Editing a minibinder against GTP cyclohydrolase I

The target is GTP cyclohydrolase I from Bacillaceae.

Target sequence: MLVHETCSGLFTKPPVITTFPLDKTTSSDLVVIENIPFSSLCEHHFQPFVGTATIAYLPNDRVMGLSKGARVLDYFAARPQIQERLTNEVAAYLYEQLNAKGVFVIIKAEHYCMKVRGVKKHNSATITTASLGEIDKQDVLSSNQLATNLK

Starting binder sequence: GREEQARELREGFERLKRYRRENAGNPEPVRLAFNTFRKMLRYAEEELRGEPEYQRVKREFERLYEDFLRQ

Here is the predicted structure of the unmutated complex.
Amino acid sequence: MLVHETCSGLFTKPPVITTFPLDKTTSSDLVVIENIPFSSLCEHHFQPFVGTATIAYLPNDRVMGLSKGARVLDYFAARPQIQERLTNEVAAYLYEQLNAKGVFVIIKAEHYCMKVRGVKKHNSATITTASLGEIDKQDVLSSNQLATNLK
Amino acid sequence: GREEQARELREGFERLKRYRRENAGNPEPVRLAFNTFRKMLRYAEEELRGEPEYQRVKREFERLYEDFLRQ
């Protein structure tokens, strides 16, 4: 029996997210951070998967610094992973740490195939999503920026 | 504990070495695998720096990575 290779908490605590208060009244509007690059390793075959993430959230009383989304993504990606789990872990952590009304995370990545050396179809991508709270997936998915990221 | 986590990191490093050998003709995915493992080490440092096996894996990785970058 493998002892907890899939356990979270293999190395360090997740990063603390620096946030900034919103001005009074002005923003319950969706914040979208696009094109966050990442790489990770598939836990089954240790092959890379690489791509971009989009983090969208509906703030309550604070917003995060733009670099902090990338840091959270890198933390959870820096271990053997499954793309769906990576997506869910990032969404869950941001939802808790931002005290956001809702969070929606999209990850689009290409997975390198170890069985077909020299033949890699880089136009083939897997998209996973995770949402928590009061966020309308359609508002995020209908953006021109999402359509551009999918190309 | 920490000793087991360091052994898991060793196993990952052995998989990285295997991946490099099996994909010698494909430097881009190998470079990505190295860069991702390097990030794993960076996040592991604070907790595992006192473990001898971690320190051995770290040194071996740095040497292998330098050799890879010279290619």
């Amino acid at each position: 029996m493998l002892v907890h290779e899939t356990c979270s908490g293999l190395f360090t605590k997740p990063p603390v997210i620096t946030t900034f208060p919103l001005d009074k009244t002005t923003s319950s509007d969706l914040v979208v951070i696009e094109n966050i690059p990442f790489s990770s390793l598939c836990e089954h075959h240790f092959q890379p998967f690489v791509g971009t993430a989009t983090i969208a959230y509906l703030p309550n009383d604070r917003v995060m610094g733009l670099s902090k989304g990338a840091r959270v993504l890198d933390y959870f990606a820096a271990r053997p992973q499954i793309q769906e789990r990576l997506t869910n872990e990032v969404a869950a952590y941001l939802y808790e740490q931002l005290n956001a009304k809702g969070v929606f995370v999209i990850i689009k990545a290409e997975h390198y195939c170890m069985k077909v050396r020299g033949v890699k179809k880089h136009n083939s991508a897997t998209i996973t999503t995770a949402s928590l709270g009061e966020i309308d997936k359609q508002d995020v998915l209908s953006s021109n920026q999402l359509a551009t990221n999918l190309k | 504990g920490r000793e087991e986590q360091a052994r898991e990191l060793r196993e990952g490093f052995e998989r990285l070495k295997r991946y490099r050998r099996e994909n010698a003709g494909n430097p881009e995915p190998v470079r990505l695998a190295f860069n991702t493992f390097r990030k794993m080490l960076r996040y592991a440092e604070e907790e595992l720096r006192g473990e001898p096996e971690y320190q051995r894996v770290k040194r071996e990785f740095e040497r292998l990575y330098e050799d890879f970058l010279r290619q």

All structures and binding effects here are computed rather than measured, and they may be mistaken.

1. Which is predicted to bind more tightly, the T36N variant or the starting design? The starting design. Thr36, on the binder's second helix, hydrogen-bonds to target Ser39 and rests against Ser40 and Leu41. With asparagine there, the binder has no reliable predicted placement. This spot may suit a compact, branched side chain better than a more polar amide.

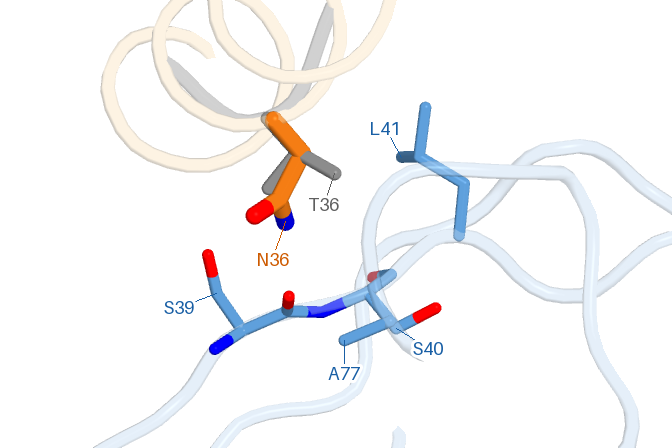
T36N laid onto the earlier pose near target Ser39, Ser40 and Leu41, with the old side chain gray, the new one orange and target residues blue. Each close-up shows one of several predicted models, with close polar atoms joined by dashes; only those that persist from model to model count as bonds in the text.

2. Would Q5I with N26Y be expected to weaken the binder's hold? Yes, severely. Gln5, on the binder's first helix, hydrogen-bonds to the backbone of target Gly9, while binder loop residue Asn26 only grazes target Arg117 and Gly118. Isoleucine's side chain cannot hydrogen-bond and tyrosine adds bulk, but the variant's position is uncertain and neither edit can be blamed alone.

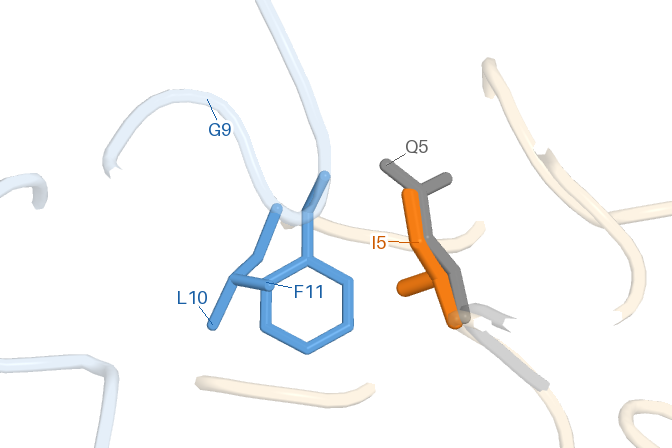
Q5I overlaid on the earlier pose, beside target Gly9, Leu10 and Phe11.

3. Is K39Q favorable or unfavorable for predicted binding? Strongly unfavorable. Lys39, on the binder's second helix, forms a salt bridge with target Asp74. Glutamine is shorter and uncharged, and no convincing complex emerges with it, which suggests that reach and positive charge are useful here.

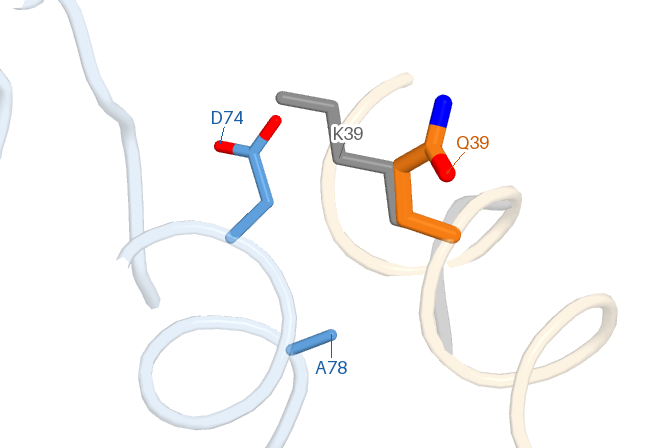
K39Q superimposed on the earlier pose, with target Asp74 and Ala78.

4. Is a variant with P29V and M40L likely to gain or lose affinity? Likely to lose a great deal. On the binder's second helix, Pro29 lies against target Pro48 and Tyr112, and Met40 against target Ala78, Arg79 and Pro80. Both replacements are nonpolar, yet the binder finds no dependable placement. Shape may matter at either site, since branched side chains replace a rigid ring and a flexible chain.

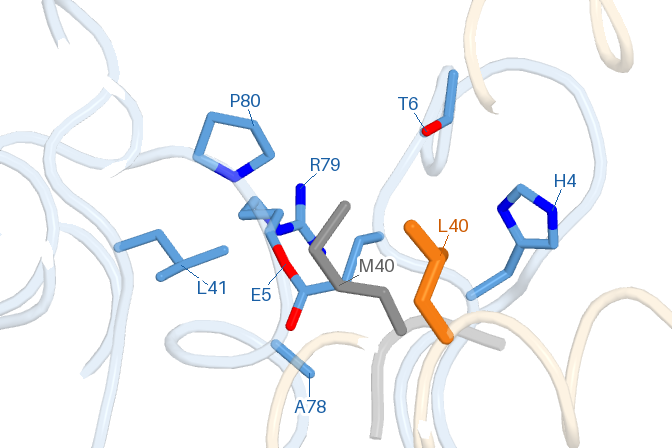
M40L with target residues including Leu41, Ala78, Arg79 and Pro80.

5. Between the P29K variant and the best design so far, which should bind more tightly? The best design so far, still the starting one, by a wide predicted margin. A long, charged side chain replaces the binder's small ring beside target Pro48 and Tyr112, leaving the binding mode unresolved. Lysine is plausibly a poor match for those rings.

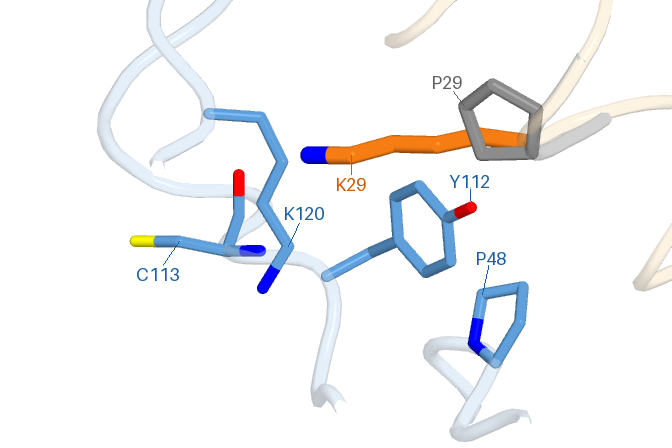
P29K laid onto the earlier pose, near target Pro48 and Tyr112.

6. Would L16I with K39H likely compromise the hold on the target? Yes, the predicted loss is large. Leu16, on the binder's first helix, just brushes target Phe46, while binder Lys39 pairs with target Asp74. Histidine is shorter than lysine and mostly neutral, so the result echoes K39Q. However, there is no trustworthy pose to inspect, and L16I may contribute.

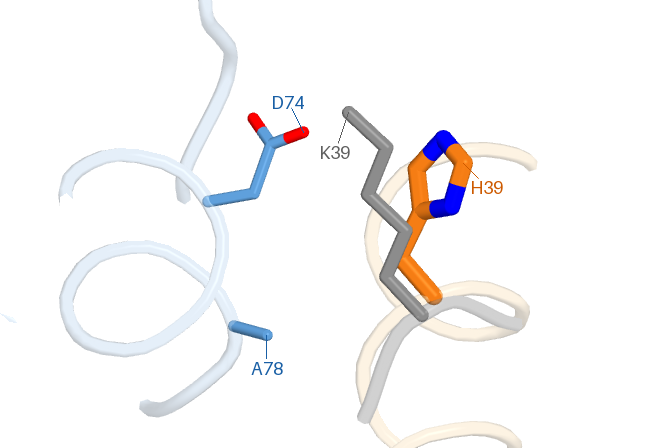
K39H beside target Asp74 and Ala78.

7. Are L32I and K39R together favorable or unfavorable for binding? Highly favorable in the prediction, and both are carried forward. On the binder's second helix, Ile32 meets target Pro48, Val50 and Tyr112, as leucine did. Binder Arg39 keeps the salt bridge to target Asp74, adds hydrogen bonds to the side chain and backbone of Ser39, and leans on Ala78. Binder Glu46 also gains a salt bridge with target Lys13. Arginine's broad charged end can engage several partners at once, a plausible explanation, although neither edit is tested alone.

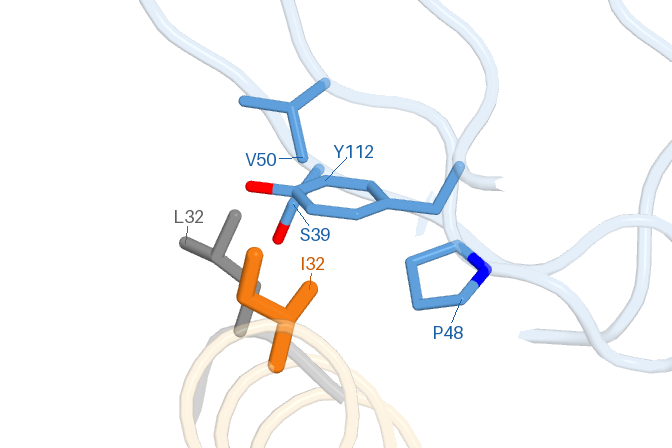
L32I among target Ser39, Pro48, Val50 and Tyr112.

8. Should Y43I with E47L raise or lower affinity? The pair is predicted to lower it sharply. On the binder's second helix, Tyr43 hydrogen-bonds to target Asp74 and nestles against it, Tyr75 and Ala78, whereas isoleucine touches Phe11 and Tyr75. Binder position 47 makes only glancing contact before and after. The binder shifts, losing the hydrogen bond from its Arg15 to the target His44 backbone and the bridge from its Glu46 to target Lys13. Removing the broad aromatic ring may be what unsettles it.

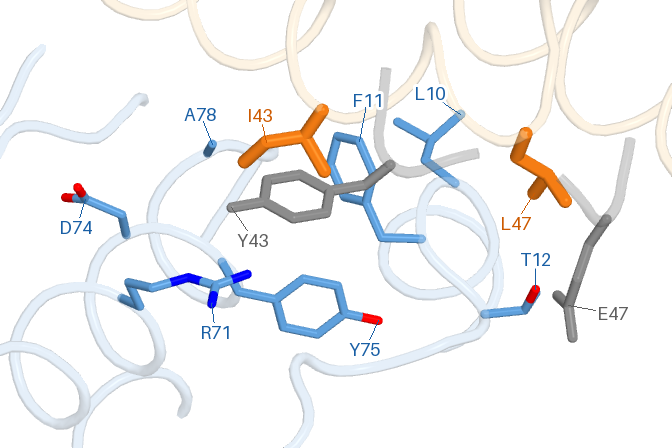
Y43I and E47L with target Phe11, Thr12, Asp74, Tyr75 and Ala78.

9. Which has the tighter predicted grip, the T36V variant or the best design so far? The variant, so T36V is kept. In the current pose, binder Thr36 touches target Ser40 and Leu41 without its original hydrogen bond. Valine keeps those neighbors and adds Ser39 and Ala78, while binder Gln5 settles against target Gly9. Swapping a hydroxyl for a methyl preserves the branched shape and probably avoids burying an unpaired polar group, which also fits the result for asparagine.

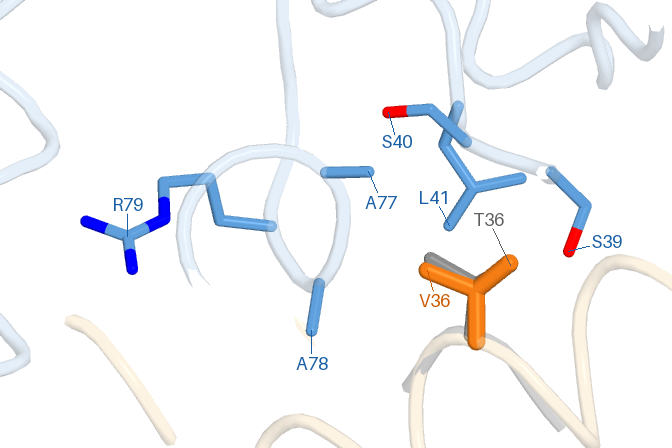
T36V among target Ser39, Ser40, Leu41 and Ala78.

10. Would Y19F be likely to loosen the binder's hold? No, predicted binding stays about the same, and the edit is not adopted. At this site on the binder's first helix, either ring lies against target Phe46, Gln47 and Pro48, so the hydroxyl seems dispensable. Binder Gln5 and Glu47 gain hydrogen bonds to the backbones of target Leu10 and Thr12 respectively, and Gln5 loses its packing against target Gly9, with no net benefit.

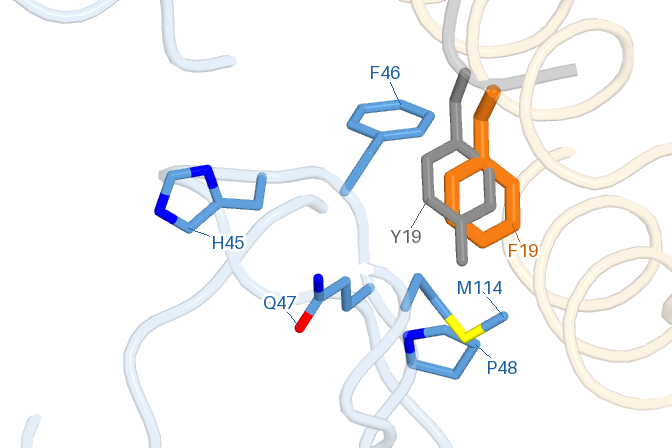
Y19F beside target Phe46, Gln47 and Pro48.

11. Does R15H help or hinder modelled binding? It hinders it. Arg15, on the binder's first helix, hydrogen-bonds to the backbones of target Glu43 and His44 and rests on Phe46. Histidine retains only the Phe46 contact, probably because it is too short to reach those backbone groups. Packing is also lost between binder Tyr19 and target Phe46, and between binder Val36 and target Ala78.

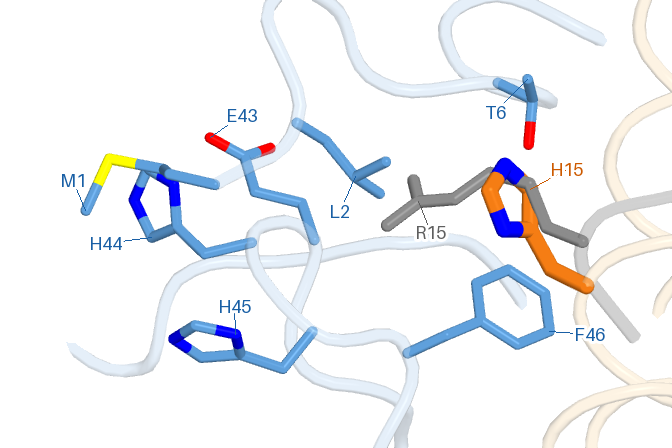
R15H with target Glu43, His44, His45 and Phe46.

12. Is the binder likely to gain or lose affinity with Q5A and V36T? It is expected to lose heavily. Binder Ala5 still touches target Leu10 but gives up glutamine's hydrogen bond and packing with Gly9. Binder Thr36 lacks valine's contacts with target Ser39 and Ala78, and binder Glu47 stops resting on target Thr12. Reversing step 9 probably explains part of the loss, and trimming Gln5 may add to it.

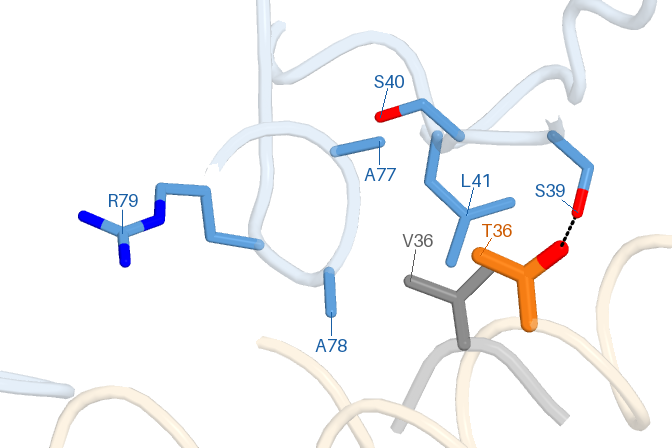
V36T among target Ser39, Ser40, Leu41 and Ala78.

13. Does the P29A variant or the best design so far bind more tightly in the prediction? The best design so far, by a long way. Alanine is small and uncharged, yet placing it opposite target Pro48 and Tyr112 yields no credible complex. Taken with the valine and lysine variants, this points to a need for proline itself, perhaps for its ring's fit or its restraint on the binder's backbone.

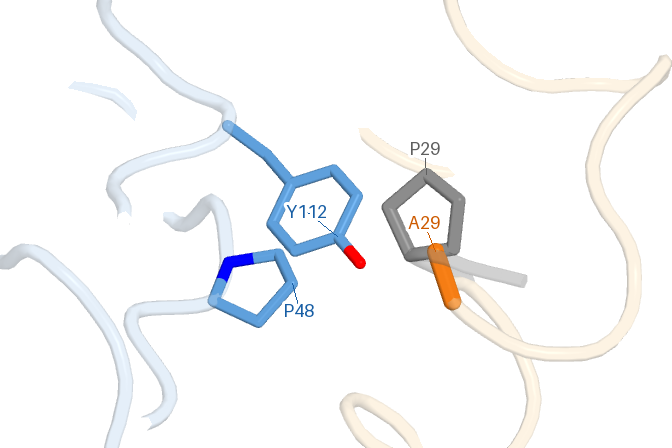
P29A beside target Pro48 and Tyr112.

14. Would Q5G with N26D be expected to undermine binding? Yes, greatly. Glycine removes the binder side chain that hydrogen-bonds to target Gly9 and touches Leu10, and it can destabilize a helix. Aspartate adds charge to a binder loop that only skims target Val116 and Arg117. The variant cannot be placed with confidence, so the cause stays open, though every pair that replaces Gln5 has fared poorly.

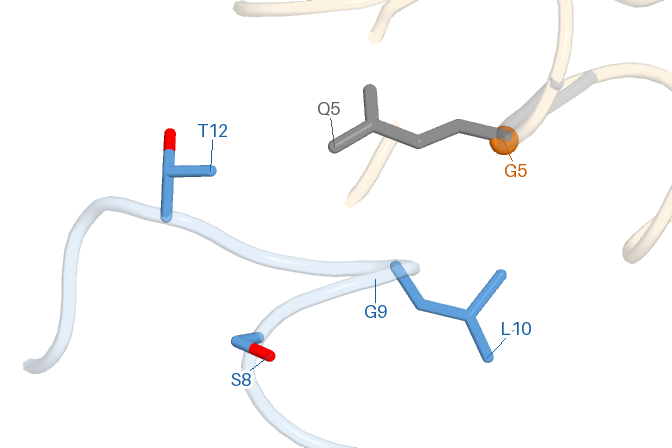
Q5G overlaid on the earlier pose, near target Gly9 and Leu10.

15. Is E8H favorable or unfavorable for computed binding? Very unfavorable. Glu8, on the binder's first helix, lies against target Leu10, and with histidine the arrangement of the complex becomes uncertain. That modest contact does not readily explain so large a loss.

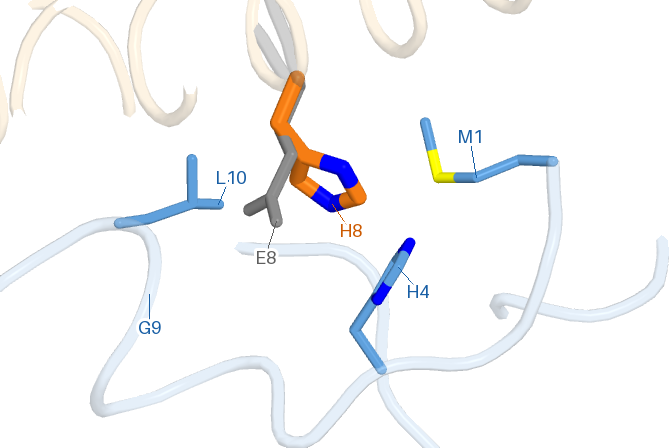
E8H superimposed on the earlier pose, with target Met1, His4, Gly9 and Leu10.

16. Is G12N likely to increase or reduce affinity? It is predicted to increase it, and the edit is carried forward. Gly12, on the binder's first helix, hardly reaches target Phe46, whereas asparagine sits against Pro80, apparently filling unused space. Binder Gln5 gains a hydrogen bond to the target Leu10 backbone, and binder Glu47 gains one to the target Thr12 backbone along with contact with Phe11. Binder Met40 loses touch with target Ala78. Some of the benefit may come from these wider adjustments.

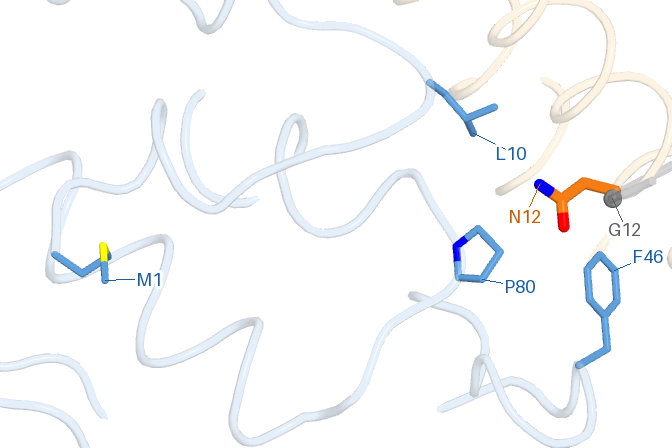
G12N with target Met1, Leu10, Phe46 and Pro80.

17. Would Y43F likely compromise the binder's hold? Probably not: predicted binding is about equal, and Tyr43 stays. Phenylalanine keeps the ring's contacts with target Phe11, Asp74, Tyr75 and Ala78 but drops the hydrogen bonds to Asp74 and the Tyr75 backbone. Binder Val36 and Arg39 lose contact with target Ala78, and Arg39 loses its bridge to target Asp74. The contacts do not explain why this costs so little, but the ring appears to matter more than its hydroxyl.

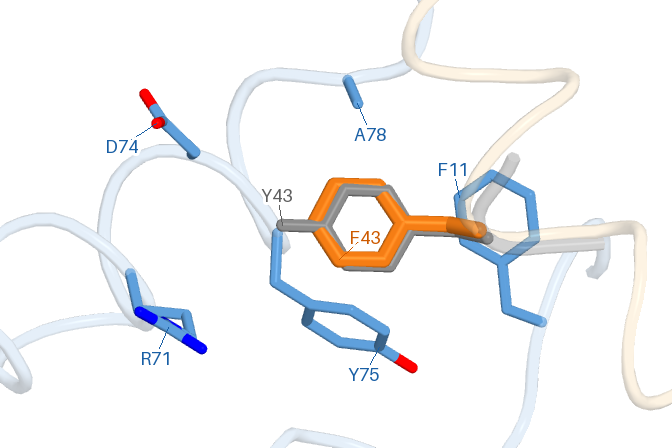
Y43F among target Phe11, Asp74, Tyr75 and Ala78.

18. Should a variant with E28Q and Y43T gain or lose affinity? A large loss is predicted, with no reliable bound arrangement. Glu28, on the binder's second helix, hydrogen-bonds to target Tyr112 and lies against it. Glutamine could still hydrogen-bond but lacks the charge. Threonine cannot span the target surface that binder Tyr43 covers, which fits step 8, although both steps include a second edit.

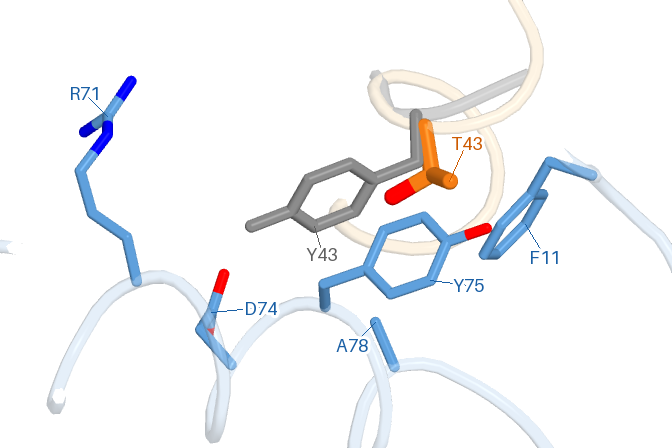
Y43T laid onto the earlier pose, near target Phe11, Asp74, Tyr75 and Ala78.

The best design overall comes from step 16 and carries G12N, L32I, T36V and K39R. It is predicted to bind far better than the starting design, and its interface is modelled with confidence.

Final binder sequence: GREEQARELRENFERLKRYRRENAGNPEPVRIAFNVFRRMLRYAEEELRGEPEYQRVKREFERLYEDFLRQ

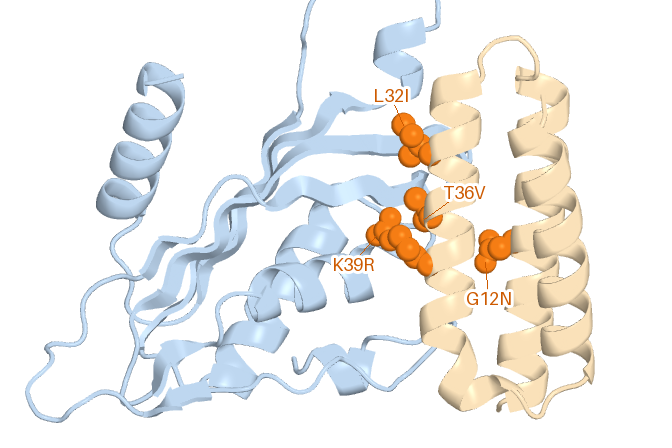
The whole final complex, with the target pale blue, the binder pale orange and the side chains that differ from the start as orange spheres.

What does this target want from a binder? Along the binder's second helix, the predictions favor closely fitting nonpolar side chains: Pro29 and Ile32 against target Pro48 and Tyr112, and Val36 against target Ser40 and Leu41. They also favor a long, positive side chain at binder position 39, where arginine, introduced together with Ile32, links target Ser39 and Asp74. Binder position 43 appears to need an aromatic ring against target Phe11 and Tyr75, with or without a hydroxyl.

On the binder's first helix, the predictions favor Gln5 and Arg15 for reaching the target's backbone, and Asn12 for meeting target Pro80. Either tyrosine or phenylalanine serves at binder position 19. They argue against replacing the binder's Pro29, putting a polar side chain at 36, shortening and neutralizing 15 or 39, or placing histidine at 8. On the less direct evidence of paired edits, they also discourage removing Gln5 or the ring at 43.